Mutations in a minibinder designed against a PX domain-containing protein

The target was a PX domain-containing protein from Symbiodiniaceae, possibly represented by a single domain. Its binding site spanned helices, strands and loops. All structures were computed, and every effect on binding was predicted from them rather than measured.

Target sequence: MVVKIELTDHQEVDGVVWYDVQVTNESGRTWTLQRRYNDFLSLDEELRKAESLEVPSLPGKQSLNPLKMLDKDGFLTRRKEGLRAYLHSLAAQIQTTQQDPVLEKFLQVDLSSKPSGDMEPGPSTSVEFTTR

Starting binder, 71 residues: GPTVAEVAEAFEKFAEEQLNMDEEFYDDFEEFGKDYLAIMTTVESEEEKAKLLEKKLKKLKKKIKKKKKKQ

Structure prediction before any mutation:
Amino acid sequence: MVVKIELTDHQEVDGVVWYDVQVTNESGRTWTLQRRYNDFLSLDEELRKAESLEVPSLPGKQSLNPLKMLDKDGFLTRRKEGLRAYLHSLAAQIQTTQQDPVLEKFLQVDLSSKPSGDMEPGPSTSVEFTTR
Amino acid sequence: GPTVAEVAEAFEKFAEEQLNMDEEFYDDFEEFGKDYLAIMTTVESEEEKAKLLEKKLKKLKKKIKKKKKKQ
């Protein structure tokens, strides 16, 4: 399977915007995690320090004149699109979700350590385990 | 004192510093935007506009500084 990292939605909780990130690993296992914009800034900084991947640009700065502040939905939409592109570019550079330690931590791969029934089946659904 | 344009530029720099780092406090910046629109559409004197906007910007900066201290 090709690794996929999707930004699917956002939620606002107590004035903080959380982005829903959906990850599909090399075995087809999928999980969802939540990240705020500051988490992407930290990821970007750490990836640039590691120099192991070609780090794409985060969403460009937005003009924030006083009248543009009245369009919060537009601000969030533009940021989401940029973050989605950022994640797609990173996903295209890896073959496994454990390949890059910095990215692995951001994707919360530890929560997905169980394979999608292929490697450590919840016994009832993995045909591959029974046909070895 | 500063002109309307200079206050708006100062606001833009401040908003970029805060919001391009995080969406936290967006509603406080939106409140300034509402005040800006009201002042620009109801106040006739450019000097009065600038004075009122500068006061609102200082209030916003104090409010953000106070919220960050609570974090």

The target's site included a largely nonpolar stretch containing Leu64, Pro66, Leu67, Met69 and Leu70, the strand residues Glu12, Val17 and Tyr19, and the basic residues Arg36, Lys72 and Arg79. The binder faced it with two helices and their connecting loop. Each candidate was made from, and compared with, the best design so far, called the baseline.

The first candidate changed Asp27 to Trp in the binder's second helix. The aspartate had formed a salt bridge with target Lys72 while lying near the like-charged target Glu12. Predicted affinity was lowered, and the mutation was dropped. The tryptophan only grazed Glu12, and binder Glu30 lost contact with target Leu70. The salt bridge was probably worth more than relief from the repulsion.

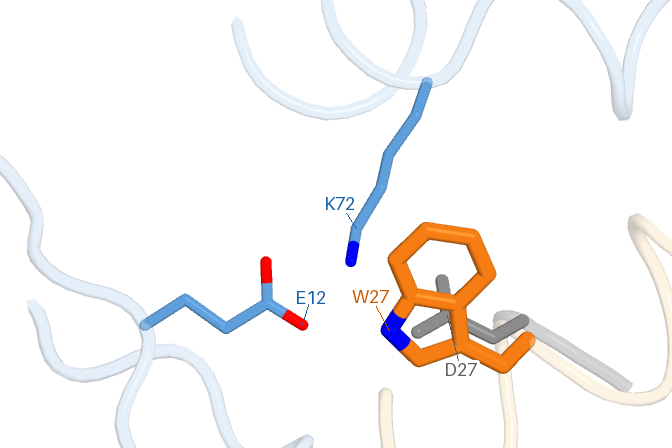
Asp27 to Trp beside target Glu12 and Lys72, with the old side chain gray, the new one orange and target residues blue. These views use one predicted model apiece and draw its polar contacts as dashes; the text follows the consensus of the predictions, so the two can differ.

Met21 to Leu, ending the first helix, was paired with Asp27 to Tyr. The old residues had touched target Leu41 and Lys72, respectively. The pair made predicted binding much weaker and was discarded. Leu21 made only glancing contacts, Tyr27 hydrogen-bonded to target Glu12 and Lys72, and binder Glu24 lost its salt bridge to target Arg36. Hydrogen bonds may have been poor substitutes for charge pairs.

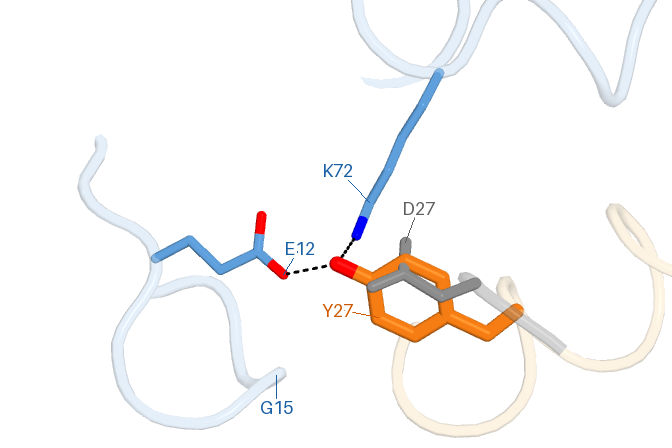
Asp27 to Tyr, with target Glu12, Gly15 and Lys72.

Glu23 to Lys reversed a charge in the binder's loop. The glutamate had rested against target Val17 and Leu76, hydrogen-bonded to Tyr19 and formed a salt bridge with Arg79. The mutation greatly weakened predicted binding and was not kept. Lys23 merely brushed target Gly15, and the neighboring bridge to target Arg36 disappeared. A positive charge was probably unwelcome beside Arg79.

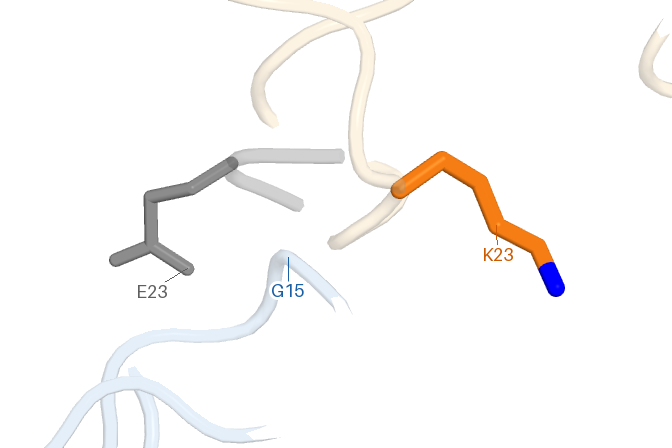
Glu23 to Lys near target Gly15, with the old binder laid onto the new pose.

Glu12 to Asp and Leu19 to Thr shortened two first-helix side chains that had touched target Leu64. Binder Glu12 had also hydrogen-bonded to target Ser63, while Leu19 contacted target Met69 and made a backbone hydrogen bond to Arg79. Computed affinity fell sharply, so the baseline stood. The binder could not be placed reliably, leaving no contacts to explain the loss.

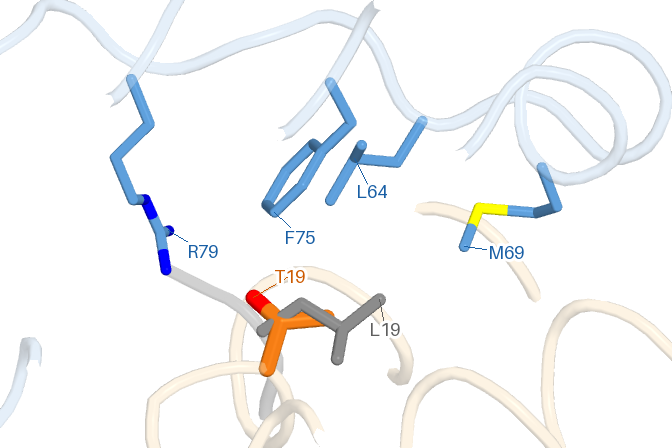
Leu19 to Thr, overlaid on the earlier pose, with target Leu64, Met69, Phe75 and Arg79.

Met21 to Gln was combined with Gly33 to Ala in the second helix. The methionine had lain against target Leu41, and the glycine had skimmed Pro66 and Leu70. The mutations made modelled binding weaker and were dropped. Ala33 settled against both neighbors, but Gln21 scarcely reached Leu41, and binder Glu30 left Leu70. These losses possibly outweighed the added methyl group's packing.

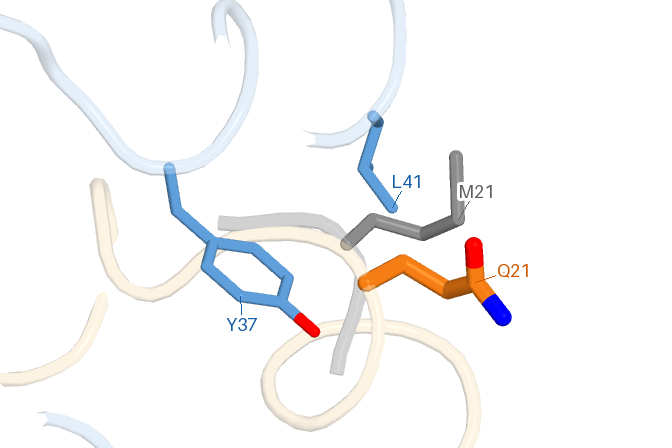
Met21 to Gln, with target Tyr37 and Leu41.

Asn20 to Ser and Glu30 to Leu altered one residue in each helix, previously in contact with target Lys61 and Leu70, respectively. Together they improved predicted binding, and this candidate became the baseline. Ser20 lightly touched target Tyr37, Leu41 and Arg79, and Leu30 brushed Met69, Leu70 and Lys72. Such faint contacts did not explain the gain, and neither mutation could be credited alone.

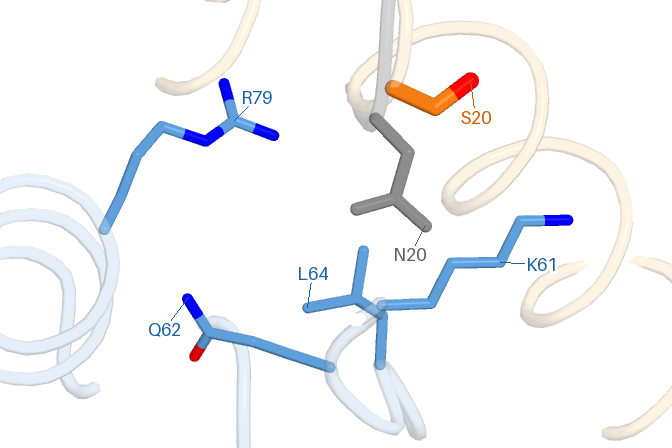
Asn20 to Ser, with target Lys61, Gln62, Leu64 and Arg79.

Leu37 to Arg replaced a second-helix residue that had leaned on target Leu67. Predicted affinity was neither appreciably raised nor lowered, and leucine was retained. The arginine lay against target Leu70 instead, and binder Glu12 gained contact with target Asn65. One packing contact had apparently been traded for a comparable one.

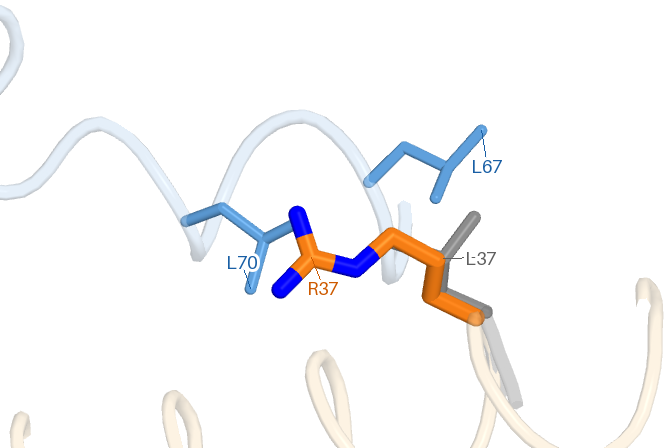
Leu37 to Arg, with target Leu67 and Leu70.

Met21 to His came with Phe32 to Leu in the second helix. In this baseline, Met21 only grazed target Asn38 and Leu41, while Phe32 rested on Pro66. The pair made predicted binding far weaker and was rejected. His21 packed against Leu41 and the first helix gained some contacts, but Leu32 had no stable partner, and binder Ala8, Phe11 and Tyr36 lost contacts along target Asn65 through Leu67. The phenyl ring may have helped seat both helices there.

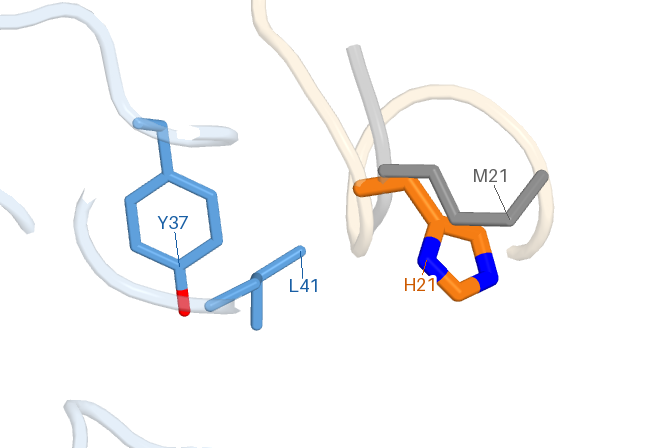
Met21 to His, with target Tyr37 and Leu41.

Met21 to Lys changed only the residue that had loosely touched target Asn38 and Leu41. It improved computed binding and was carried forward. Lys21 remained in marginal contact with those residues and also brushed target Tyr37, while binder Glu12 gained packing against target Asn65. Lysine might suit a partly exposed position, but the contacts offered no clear explanation.

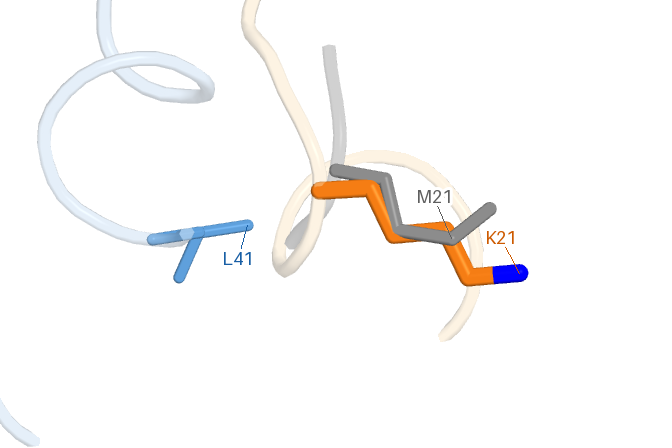
Met21 to Lys, with target Leu41.

Glu24 to Pro replaced a loop residue that had formed a salt bridge with target Arg36. Expected affinity was greatly lowered, and the baseline was kept. Pro24 touched target Val16 instead, and binder Glu16 lost a salt bridge it had by then formed with target Lys61. Both the missing charge and proline's restricted backbone could have contributed.

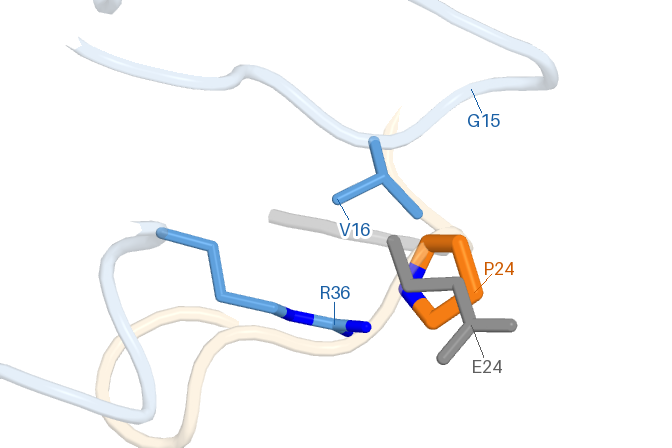
Glu24 to Pro, with target Gly15, Val16 and Arg36.

Glu12 to Phe and Glu16 to Asp altered the binder's first helix. Both glutamates had touched target Leu64, with the former also contacting Asn65 and the latter bridging to Lys61. The mutations made predicted binding much weaker and were abandoned. No dependable arrangement of the complex emerged, so the cause remained unresolved.

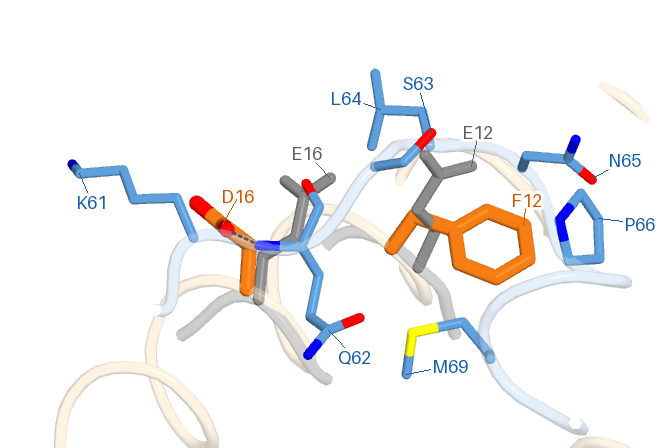
Glu12 to Phe and Glu16 to Asp, with target Lys61 through Pro66 and Met69.

Glu16 to Trp and Leu19 to Ala replaced the partner of target Lys61 and the leucine lying against target Leu64 and Met69. They strongly weakened modelled binding and were not retained. Trp16 spread over target Leu41, Gly60, Lys61 and Leu64, but Ala19 made no lasting contact, and binder Glu23 lost packing against target Tyr19. The added bulk apparently could not replace the salt bridge and leucine contacts.

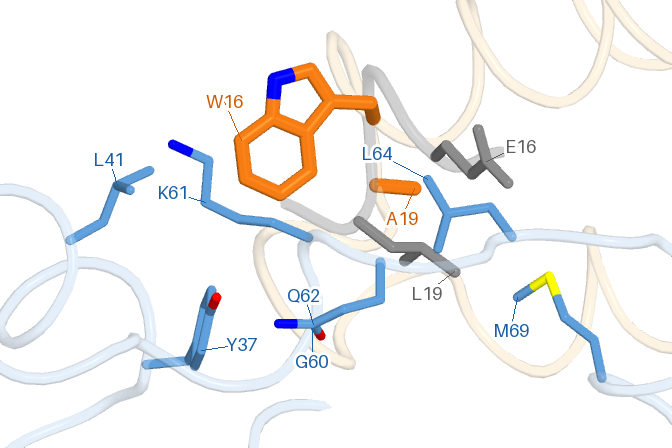
Glu16 to Trp and Leu19 to Ala, with target residues including Leu41, Lys61, Leu64 and Met69.

Ala15 to Phe accompanied Lys21 to Leu in the first helix. The alanine had sat against target Leu64, and the lysine had skimmed Tyr37, Asn38 and Leu41. Predicted affinity dropped steeply, leaving the baseline unchanged. Phe15 reached target Leu64, Met69 and Phe75, while Leu21 stayed peripheral. Binder Leu19 lost Met69, and Glu16 lost Leu64 and its salt bridge, suggesting that the ring crowded its neighbors.

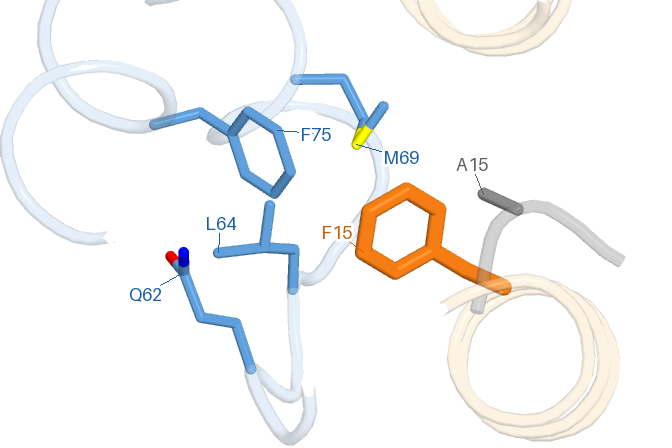
Ala15 to Phe, with target Gln62, Leu64, Met69 and Phe75.

Leu19 to Trp was joined by Glu23 to Ile. Leu19 had contacted target Leu64, Met69 and Arg79, and Glu23 had bonded with Tyr19 and Arg79. The pair made computed binding far weaker and was discarded. Trp19 kept the nonpolar contacts but lost the backbone hydrogen bond, Ile23 touched target Glu12, Val17 and Leu76, and binder Glu24 lost its salt bridge. Packing seemingly could not compensate for these polar interactions.

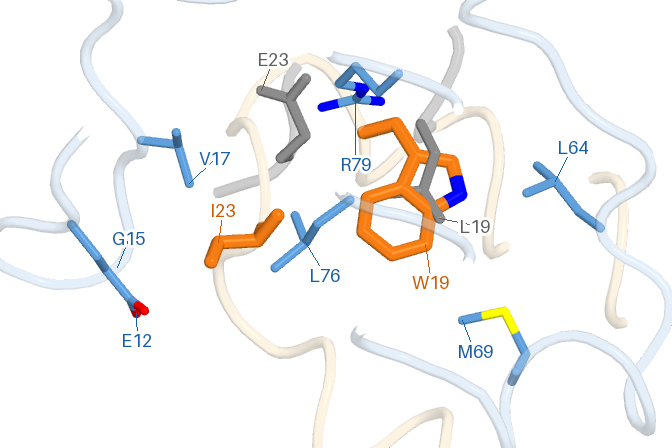
Glu23 to Ile and Leu19 to Trp, with target residues including Val17, Leu64, Met69, Leu76 and Arg79.

Glu12 to Gln and Asp22 to Phe removed two binder charges. Glu12 had touched target Leu64 and Asn65, and Asp22, in the loop, had paired with Arg36. The mutations greatly weakened predicted binding and were dropped. Gln12 preserved its packing, whereas Phe22 found no steady partner. The lost salt bridge was the likelier cause, although it was not tested separately.

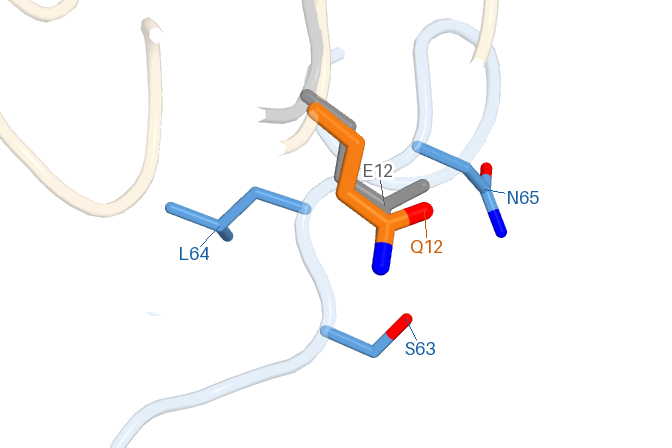
Glu12 to Gln, with target Ser63, Leu64 and Asn65.

Glu23 to His and Phe32 to Trp changed the loop's partner for target Tyr19 and Arg79 and the ring resting on target Pro66. Modelled affinity was much lower, and neither was kept. The binder's placement was too uncertain to interpret, though the result was consistent with a need for negative charge at position 23.

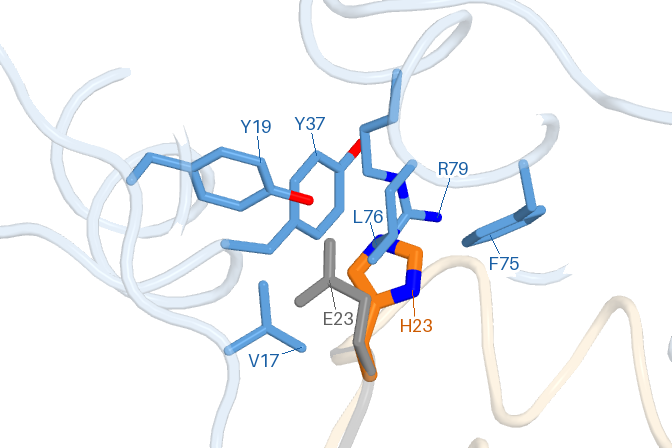
Glu23 to His, overlaid on the earlier pose, with target residues including Val17, Tyr19, Leu76 and Arg79.

Glu9 to Lys in the first helix was paired with Phe29 to Met in the second. Glu9 had made no persistent contact, and Phe29 had rested on target Met69. The pair made predicted binding stronger and entered the baseline. Lys9 likewise lacked a partner, Met29 kept the Met69 contact, and binder Leu19 gained target Phe75 while binder Glu12 lost Asn65. Flexible methionine may have eased packing, but the charge reversal could also have mattered.

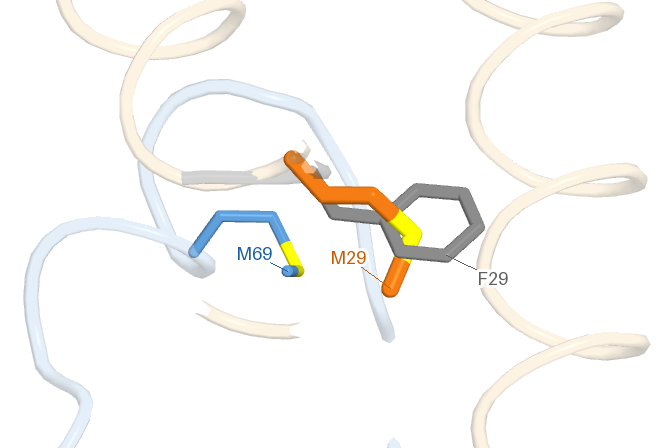
Phe29 to Met, with target Met69.

Tyr26 to Glu and Met29 to Ile changed two second-helix residues that had touched target Met69. Tyr26 had also hydrogen-bonded to its backbone and lain against target Lys72 and Phe75. The mutations severely weakened predicted binding and were rejected. No reliable pose was obtained, so loss of the tyrosine's ring and hydroxyl remained only a plausible explanation.

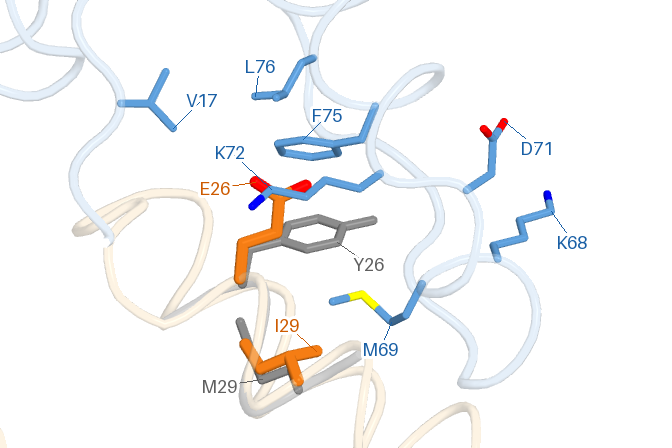
Tyr26 to Glu and Met29 to Ile, overlaid on the earlier pose, with target residues including Met69, Lys72 and Phe75.

The best design carried Glu9 to Lys, Asn20 to Ser, Met21 to Lys, Phe29 to Met and Glu30 to Leu. Its interface was modelled with confidence, and its predicted binding was far better than that of the starting binder.

Final sequence: GPTVAEVAKAFEKFAEEQLSKDEEFYDDMLEFGKDYLAIMTTVESEEEKAKLLEKKLKKLKKKIKKKKKKQ

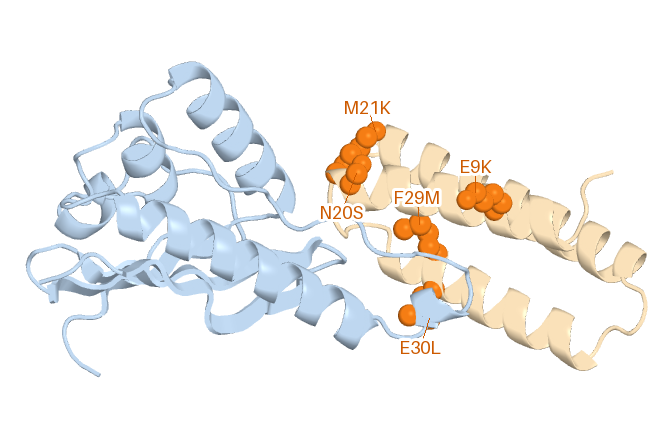
The final complex, with the target pale blue, the binder pale orange and side chains differing from the start as orange spheres.

Overall, the predictions favored an acidic binder loop, with Asp22 and Glu24 facing target Arg36 and Glu23 engaging target Tyr19 and Arg79, supported by binder Asp27 opposite target Lys72. Single mutations backed this at positions 23, 24 and 27. They also favored a nonpolar face on the helices: small Ala15 and medium-sized Leu19 against target Leu64, Tyr26 and Met29 against target Met69, and aromatic Phe32 against target Pro66. That evidence came from paired mutations and was less certain. Binder Phe11 and Tyr36 also covered Pro66 but were never varied.

Predicted gains came with changes at lightly engaged positions, such as lysine at 21, or with a nonpolar exchange that preserved its contact. The predictions disfavored removing the loop's negative charges, placing aromatic residues at 27 and, in the pairs tried, enlarging Ala15 or replacing Leu19, even when new contacts appeared.